# Mutating an antibody Fv against bacterial VirK

Target, the VirK protein: MIAKKLLIALSIAVPCVSAHAGPTIRLSGLTEVENALNQGASVSVAVDLSKCAPAGTTSTPGTTRGGLRINAYRITPDGTLSFADEHATVDASGQPIWQFIRYQVKPDQTVAFSTDLFALPSYNRLAPRISYACAIDQGIAFFVERH

Starting Fv, numbered sequentially along each chain: VH: DVQLQESGPSLVKPSQTLSLTCSVTGDSIRIGSWSWIRKFPGNRLEYMGFVFFFGGTYYNPSLKSRISITRDTSKNQYYLDLNSVTTEDTATYYCANSYAEYWGQGTLVTVSA VL: DIVLTQSPATLSVTPGNSVSLSCRASQSINQRLHWYQQKSHESPRLLIKYASTLESGIPSRFSGSGSGTDFTLSINSVETEDFGMYFCQQQYGKLFTFGGGTKLEIK

Here is the predicted structure of the unmutated complex.
């Protein structure tokens, strides 16, 4: 039916060109990330723990892939850029938990990744801290959207 | 107690490759980053580069065509190879962690005919 | 590359007097500036990190100040054990460069 195809074509004629962000620029160093954040830029993080090494008491290879946008950060006195992510979620048995994920970016471009799990509502620790050693462009990558 | 110790020849002829070993005890090189730094006779320090825990490297651009830093995690050692040396490469060579907090004793390498 | 210029090149002082050593960066490095001491036949020793934080075990007569491009290492009441070379280092760039050094010697 030719008439039905014409009605569908009119409904689809609006491309979302205005949804395009500018090009994404990879930040290759701690101070590039810090400077972008200090200027109010939006910085995104890509995570692939399979490219990191187990650290601390962690002995199993990481498998998590994910991302976040840095909402809040601080520079500690030792020059570390610190930021975090947190999730309220449920475990496999349906019990509510809090997951805290912390990122510490060091001057030599290494990144400490750690996660802590707490039971709700008690806030008791559920497991030992899980830790991975990563680096900028090795398991952890940073991007800024250019305007 | 992190300790670093350089070893290798003290005399190298021009055009040869300078090869040094750093043995690390009290910490694992599977984590962090590990560097080579040299001091010239005029008391100038030069950060030569470092190797990451995953085997990637970052080199001083002035040395990039000649330098190689590698590691052997099973021996907890990392290595410096500097190709095509000249008398201007005569220096005391130090291994150190990337932040230069822990230093080896240093080894004087003389490049002469 | 970030260039660090230390001045003076040589500083002669009588023990008991106080001195200040200068380090200037070719661009802002915020507070990512460290100070090292190297005595004859010894490896460099970290004194001050992040411009002003005294390393554990370093005497309180050492202090650091500055941010951006201009940094100072101060030694109050210089002791005979303090003579030697002093270097600044930046850890702002990917390459951690050193200054040319200041030789502290007995007057």
């Amino acid at each position: 039916m030719i008439a039905k195809k014409l009605l569908i074509a009119l409904s689809i004629a609006v491309p979302c060109v205005s949804a395009h962000a500018g090009p994404t620029i990879r930040l290759s160093g701690l101070t590039e990330v810090e400077n972008a954040l200090n200027q109010g830029a939006s910085v995104s993080v890509a995570v692939d723990l399979s490219k990191c090494a187990p650290a601390g008491t962690t002995s199993t290879p990481g498998t998590t892939r994910g991302g976040l946008r840095i909402n809040a950060y601080r520079i500690t006195p030792d020059g570390t850029l610190s930021f975090a992510d947190e999730h309220a979620t449920v475990d496999a048995s349906g019990q509510p938990i809090w997951q805290f994920i912390r990122y510490q970016v060091k001057p030599d471009q290494t990144v400490a990744f750690s996660t802590d799990l707490f039971a709700l509502p008690s806030y008791n620790r559920l497991a030992p801290r899980i830790s991975y050693a990563c680096a900028i462009d090795q398991g952890i990558a940073f991007f800024v959207e250019r305007h | 107690d992190v300790q670093l110790q350089e070893s290798g020849p003290s005399l190298v002829k021009p055009s040869q490759t300078l090869s040094l070993t750093c043995s690390v005890t009290g910490d694992s090189i599977r984590i962090g980053s590990w560097s080579w730094i040299r001091k010239f006779p005029g008391n100038r320090l030069e950060y030569m580069g470092f190797v990451f825990f995953f085997g990637g490297t970052y080199y001083n651009p002035s040395l990039k065509s000649r330098i190689s830093i590698t590691r052997d995690t099973s021996k907890n050692q990392y290595y410096l190879d500097l190709n095509s040396v000249t008398t201007e490469d005569t220096a005391t060579y130090y291994c150190a962690n990337s932040y230069a907090e822990y230093w080896g004793q240093g080894t004087l390498v003389t490049v002469s005919a | 590359d970030i260039v660090l210029t230390q001045s003076p090149a040589t500083l002669s002082v009588t023990p008991g007097n106080s001195v200040s050593l200068s380090c200037r960066a070719s661009q802002s490095i915020n507070q990512r500036l460290h100070w090292y001491q190297q005595k004859s036949h010894e490896s460099p020793r970290l004194l001050i990190k992040y411009a002003s934080t005294l390393e554990s075990g370093i005497p309180s007569r050492f202090s650091g100040s500055g941010s951006g491009t201009d940094f100072t290492l101060s030694i109050n009441s210089v002791e005979t054990e303090d003579f030697g070379m002093y270097f600044c280092q930046q850890q702002y760039g990917k390459l951690f460069t050193f200054g040319g050094g200041t030789k502290l010697e007995i007057k």

All structures and binding outcomes here come from computational prediction, not measurement.

## Candidate 1

The starting Fv is the first template, and its VL Lys94 packs against and hydrogen-bonds to target Ser28. Would you estimate that VL K94T strengthens, weakens or preserves binding?

Prediction: Weakens it greatly, by this estimate. No reliable pose emerges, and the template stays. Threonine may be too short to replace lysine, and it lacks the positive charge.

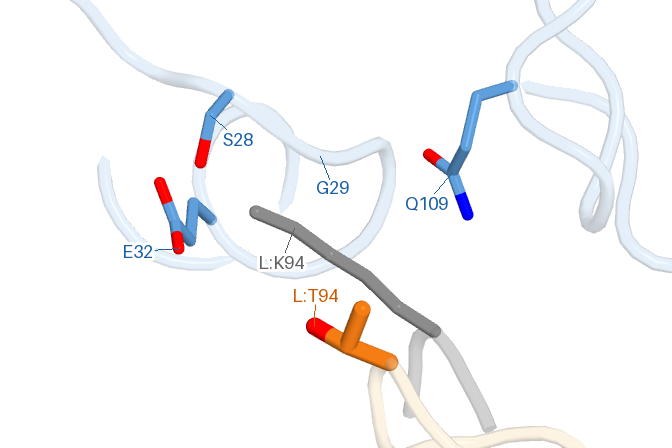
VL K94T overlaid on the template's pose, with the old side chain gray, the new one orange, and target Ser28, Gly29, Glu32 and Gln109 blue. Each close-up shows one of several predicted models, with close polar atoms joined by dashes; the text goes by what most predictions agree on, which may be fewer bonds.

## Candidate 2

What's the binding verdict on VL K94E, which reverses the charge of the same lysine contacting target Ser28?

Prediction: Unfavorable, with much weaker binding expected. Again the Fv cannot be placed with confidence. Both a neutral and an acidic replacement fare badly, suggesting that lysine's reach or charge matters. Lysine stays.

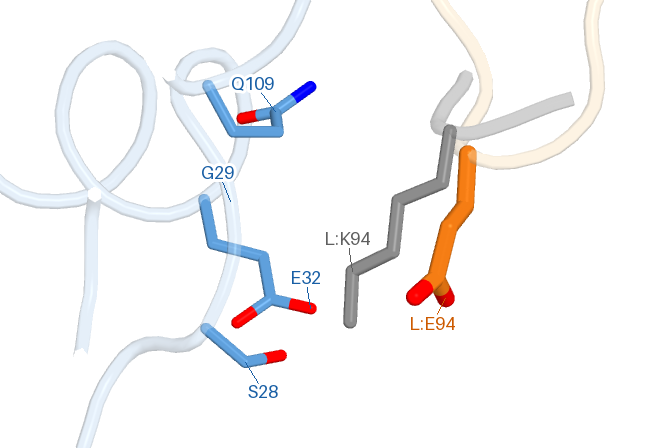
VL K94E overlaid on the template's pose, near target Ser28 and Glu32.

## Candidate 3

VH Phe52 rests against target Gln109, Thr110 and Ala135. Should VH F52I go into the affinity-maturation round?

Prediction: Yes; it is predicted to boost binding and joins the template. Isoleucine keeps only the Thr110 contact, and VH Ser98 loses target Asp108. However, VH Arg30 now hydrogen-bonds to the target's Pro54 backbone, while VH Phe50 and Tyr58 meet target Asp108 and Gln109, respectively. A smaller hydrophobic residue may let its neighbors settle closer.

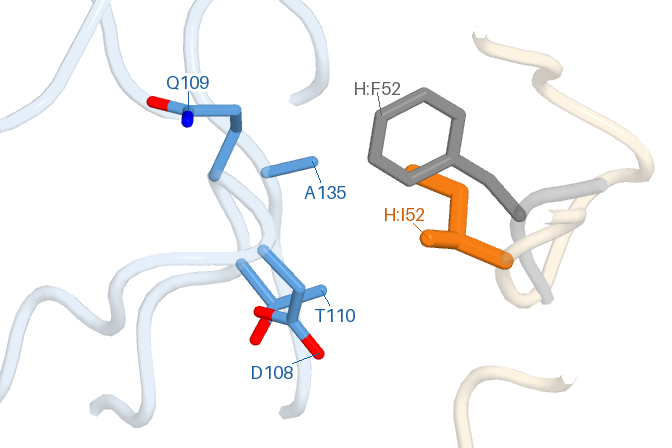
VH F52I beside target Gln109, Thr110 and Ala135.

## Candidate 4

VH Phe50 now lies against target Asp108. Does VH F50R favor or disfavor binding?

Prediction: It strongly disfavors modelled binding, giving no dependable pose, so phenylalanine remains. Although arginine can pair with aspartate, its long, charged side chain may be hard to accommodate where a flat ring sits.

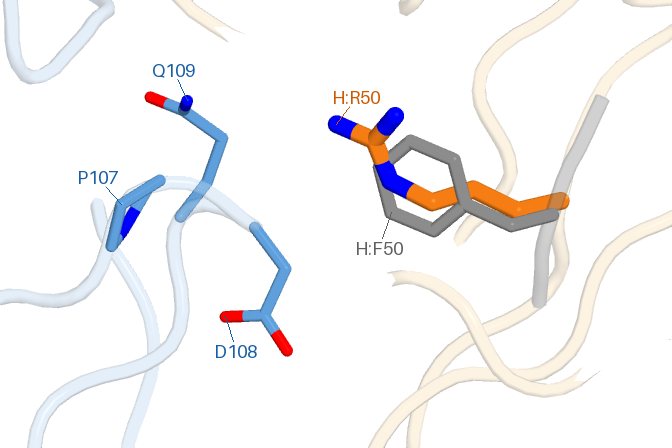
VH F50R with target Pro107, Asp108 and Gln109.

## Candidate 5

VH Phe53 contacts target Ala53, Thr110, Ala133, Cys134 and Ala135. How does VH F53V change binding?

Prediction: It boosts computed binding and is carried forward. Valine only grazes target Ala53, Ala133 and Cys134, while VH Phe54 gains target Lys51. VL Arg32 and Tyr50 give up some contacts around target Thr31 and Gly79. The contacts alone do not explain the gain; perhaps the larger ring crowds this loop.

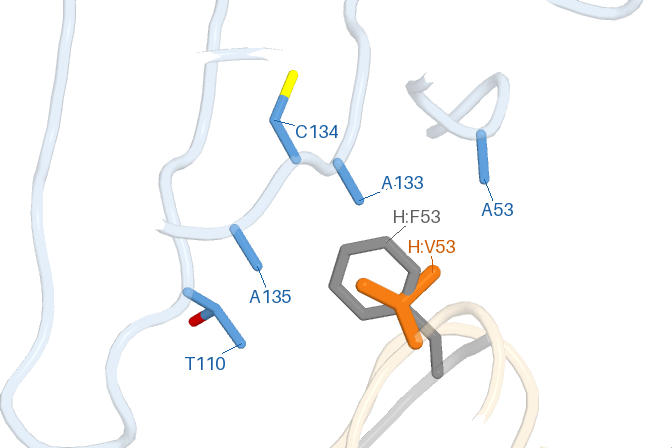
VH F53V among target Ala53, Thr110, Ala133, Cys134 and Ala135.

## Candidate 6

VH Tyr99, in CDR-H3, packs against target Pro107 and Asp108 and hydrogen-bonds to the latter's side chain and backbone. What is your best estimate of the effect of VH Y99F?

Prediction: It preserves binding, by this estimate, and the template keeps tyrosine. Phenylalanine retains the packing without the hydrogen bonds, so those bonds probably offer little over bonding to water.

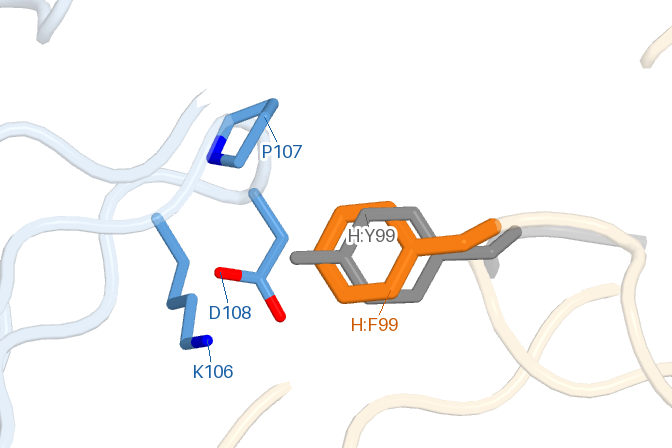
VH Y99F beside target Lys106, Pro107 and Asp108.

## Candidate 7

VH Ile52 sits against target Thr110. What's the verdict on VH I52S?

Prediction: Unfavorable, with far weaker predicted binding, so isoleucine stays. Serine just brushes target Asp108 and Thr110. Contacts regained by VH Ser98 and VL Arg32 do not compensate, suggesting that the position needs more nonpolar bulk.

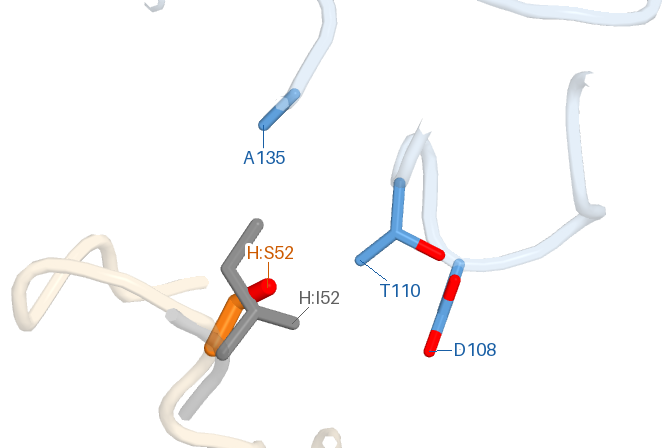
VH I52S near target Asp108, Thr110 and Ala135.

## Candidate 8

VL Tyr50, in CDR-L2, leans on target Pro77 and Asp78. Does VL Y50G favor or disfavor binding?

Prediction: It does neither in the model, and the template is unchanged. Glycine makes no lasting target contact, so the ring's packing against this loop appears dispensable.

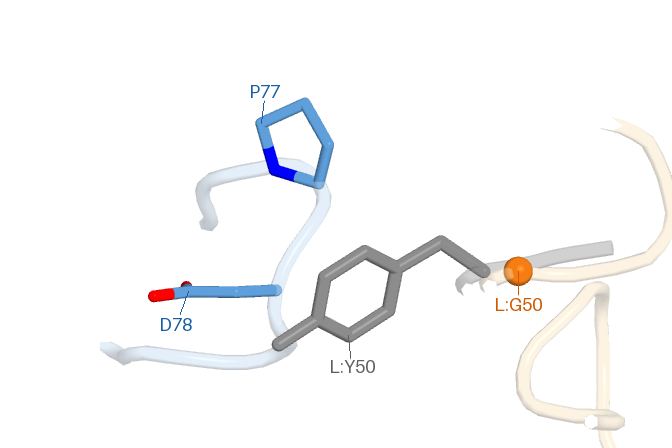
VL Y50G with target Pro77 and Asp78.

## Candidate 9

VH I52H puts an imidazole ring in place of the isoleucine touching target Thr110. How does binding change?

Prediction: Computed binding erodes sharply, and the mutation is dropped. Histidine makes only glancing contact with target Asp108, Thr110 and Ala135, while VH Phe54 shifts from target Lys51 to Ala133, Cys134 and Ala135. Bulk alone seems insufficient when the side chain is polar and flat.

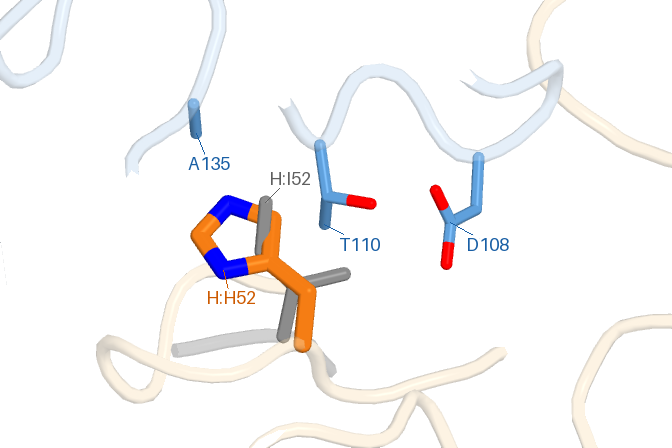
VH I52H beside target Asp108, Thr110 and Ala135.

## Candidate 10

VH I52N swaps that same isoleucine beside target Thr110 for an amide of similar size. Would you expect stronger, weaker or preserved binding?

Prediction: Much weaker, by this estimate, so isoleucine remains. Asparagine finds no stable partner, VH Arg30 and Ile31 lose their hold on target Pro54 and Ala133, and VH Phe54 shifts again. Together with serine and histidine, this points to a need for hydrophobic character.

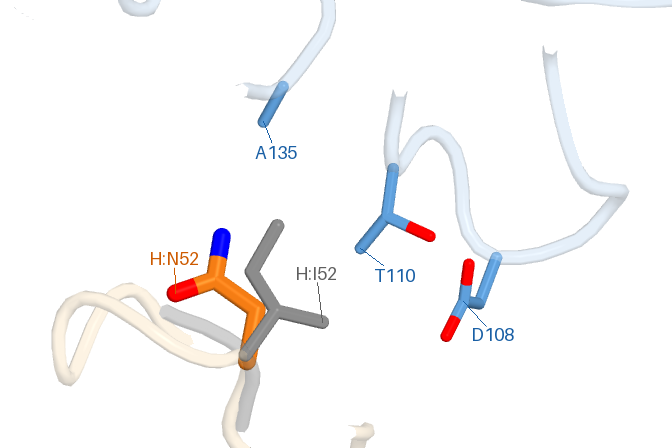
VH I52N with target Asp108, Thr110 and Ala135.

## Candidate 11

What's the binding verdict on VH Y99G, which removes the whole side chain contacting target Pro107 and Asp108?

Prediction: Indifferent, with no real change in modelled binding; the template stands. Glycine has no persistent target contact, but VH Ser98 packs against and hydrogen-bonds to target Asp108, and VL Asn30 bonds to target Asn35. These gains may offset the missing ring.

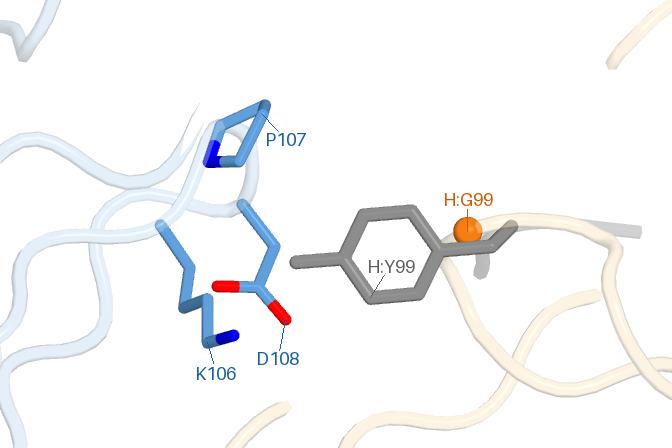
VH Y99G near target Lys106, Pro107 and Asp108.

## Candidate 12

VL Phe96, in CDR-L3, packs against target Pro107. Should VL F96H go into the affinity-maturation round?

Prediction: No; it is expected to undermine binding severely. Histidine scarcely reaches the proline, and VH Tyr99 loses target Asp108, though VL Arg32 regains target Thr31 and Gly79. Since VH Tyr99 appears replaceable, poorer nonpolar packing on the proline is the likelier cause.

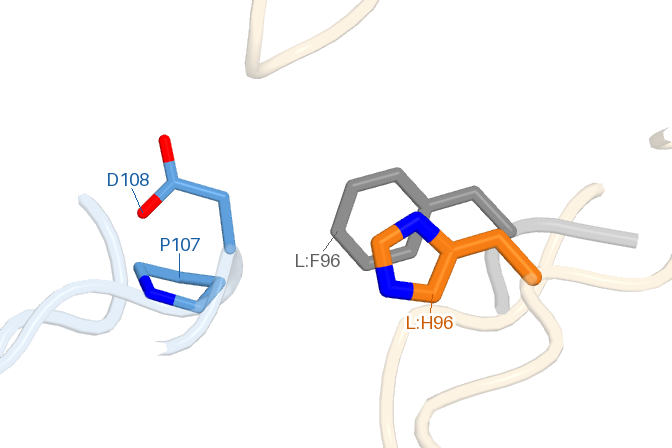
VL F96H beside target Pro107 and Asp108.

## Candidate 13

VH Tyr58, in CDR-H2, rests on target Gln109. Does VH Y58W favor or disfavor binding?

Prediction: It heavily disfavors predicted binding, and tyrosine is kept. Tryptophan holds no steady contact, and gains by VL Arg32 and Tyr50 around target Gly79 do not rescue it. The wider indole may not fit where tyrosine lies.

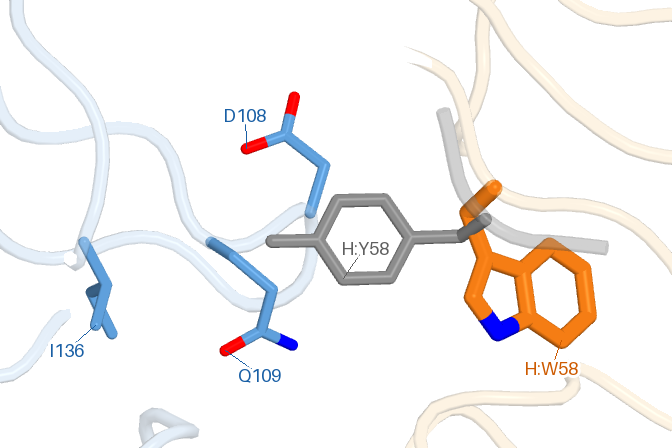
VH Y58W with target Asp108, Gln109 and Ile136.

## Candidate 14

VH Ile31, in CDR-H1, touches target Ala133. Briefly, what does VH I31R do to binding?

Prediction: It greatly erodes modelled binding and is set aside. Arginine fails to engage the target, and VH Arg30 loses its bond to the target's Pro54 backbone, although VL Tyr50 gains one to the Asp78 backbone. Alanine's methyl group probably suits a compact hydrophobic partner better than a charged one.

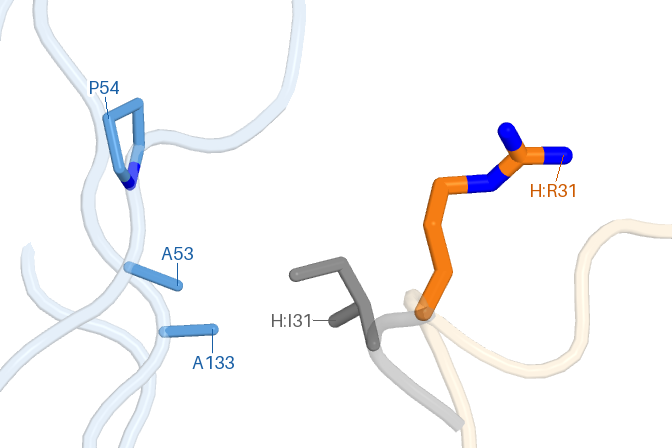
VH I31R near target Ala53, Pro54 and Ala133.

## Candidate 15

VL F96W enlarges the ring lying against target Pro107. By your estimate, does it strengthen, weaken or preserve binding?

Prediction: Preserves it, by this estimate; the template retains phenylalanine. Tryptophan covers target Pro107 and Asp108, the VL Gly93 backbone bonds to target Gln109, and VL Tyr92 trades a hydrogen bond with target Thr31 for one with Asn35. Unlike histidine, either large hydrophobic ring seems adequate here.

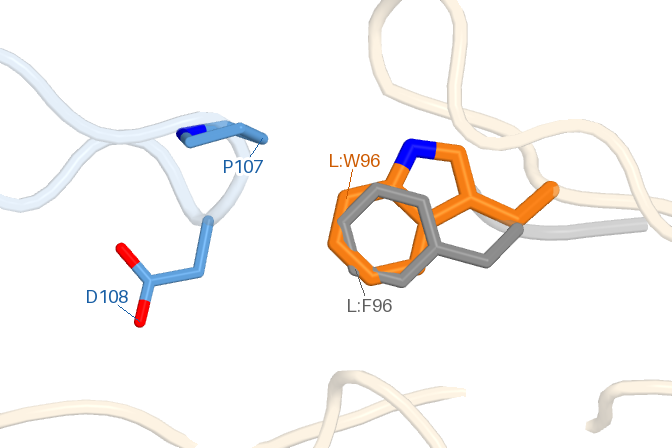
VL F96W beside target Pro107 and Asp108.

## Candidate 16

VL Gly93 only skims target Pro107. What's the binding verdict on VL G93P?

Prediction: Indifferent, with computed binding about the same, so glycine stays. Proline packs against target Leu30, Thr31 and Pro107, but the VL Tyr92 backbone loses its hydrogen bond to Thr31. The gain and loss may cancel.

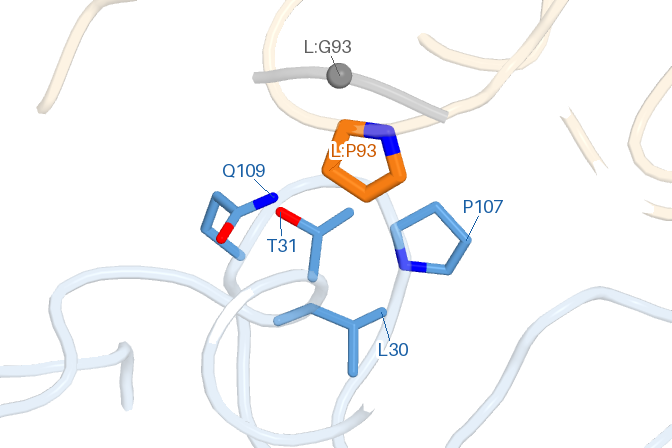
VL G93P among target Leu30, Thr31, Pro107 and Gln109.

## Candidate 17

VH Gly56, in CDR-H2, has no consistent target contact. Should VH G56R go into the affinity-maturation round?

Prediction: Yes; it is predicted to boost binding and enters the template. Arginine hydrogen-bonds to the target's Ile136 backbone. VL Arg32 also recovers target Thr31 and Gly79, and VL Tyr50 bonds to the target's Asp78 backbone. The long side chain probably reaches a carbonyl that glycine cannot.

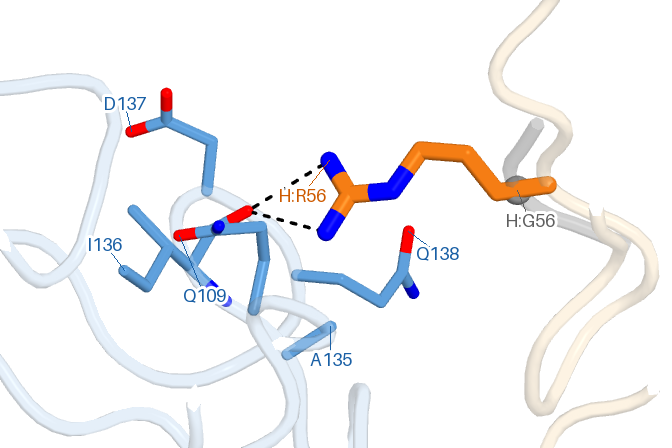
VH G56R near target Ala135, Ile136, Asp137 and Gln138.

## What VirK wants from a binder

The best design overall carries VH F52I, F53V and G56R. It is predicted to bind far better than the starting Fv, with a confidently modelled interface.

Final design: VH: DVQLQESGPSLVKPSQTLSLTCSVTGDSIRIGSWSWIRKFPGNRLEYMGFVIVFGRTYYNPSLKSRISITRDTSKNQYYLDLNSVTTEDTATYYCANSYAEYWGQGTLVTVSA VL: DIVLTQSPATLSVTPGNSVSLSCRASQSINQRLHWYQQKSHESPRLLIKYASTLESGIPSRFSGSGSGTDFTLSINSVETEDFGMYFCQQQYGKLFTFGGGTKLEIK

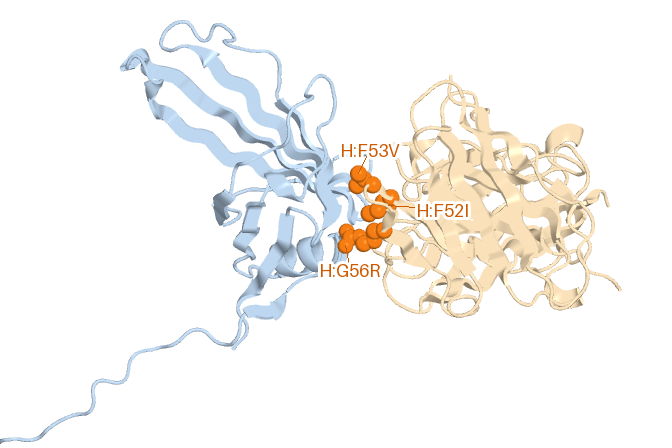
The final complex, with VirK pale blue, the Fv pale orange and the mutated side chains as orange spheres.

The predictions favor moderately sized hydrophobic side chains around target Thr110 and Ala133: isoleucine at VH 31 and 52, and valine over phenylalanine at VH 53. Along target Pro107 to Gln109, they favor aromatic packing from VH Phe50, VH Tyr58 and either phenylalanine or tryptophan at VL 96.

Long, basic side chains are favored where they find polar partners. VH Arg56 reaches the target's Ile136 backbone, and in the final model VL Lys94 bonds to target Ser28 and forms a salt bridge with Glu32. VH Ser33 and Phe54 and VL Arg32 and Tyr92 also line the interface, but their importance is untested. VH Tyr99 and VL Tyr50 can each be removed singly at little predicted cost.

The predictions argue against polar residues at VH 52, arginine at VH 31 or 50, tryptophan at VH 58, histidine at VL 96, and threonine or glutamate at VL 94.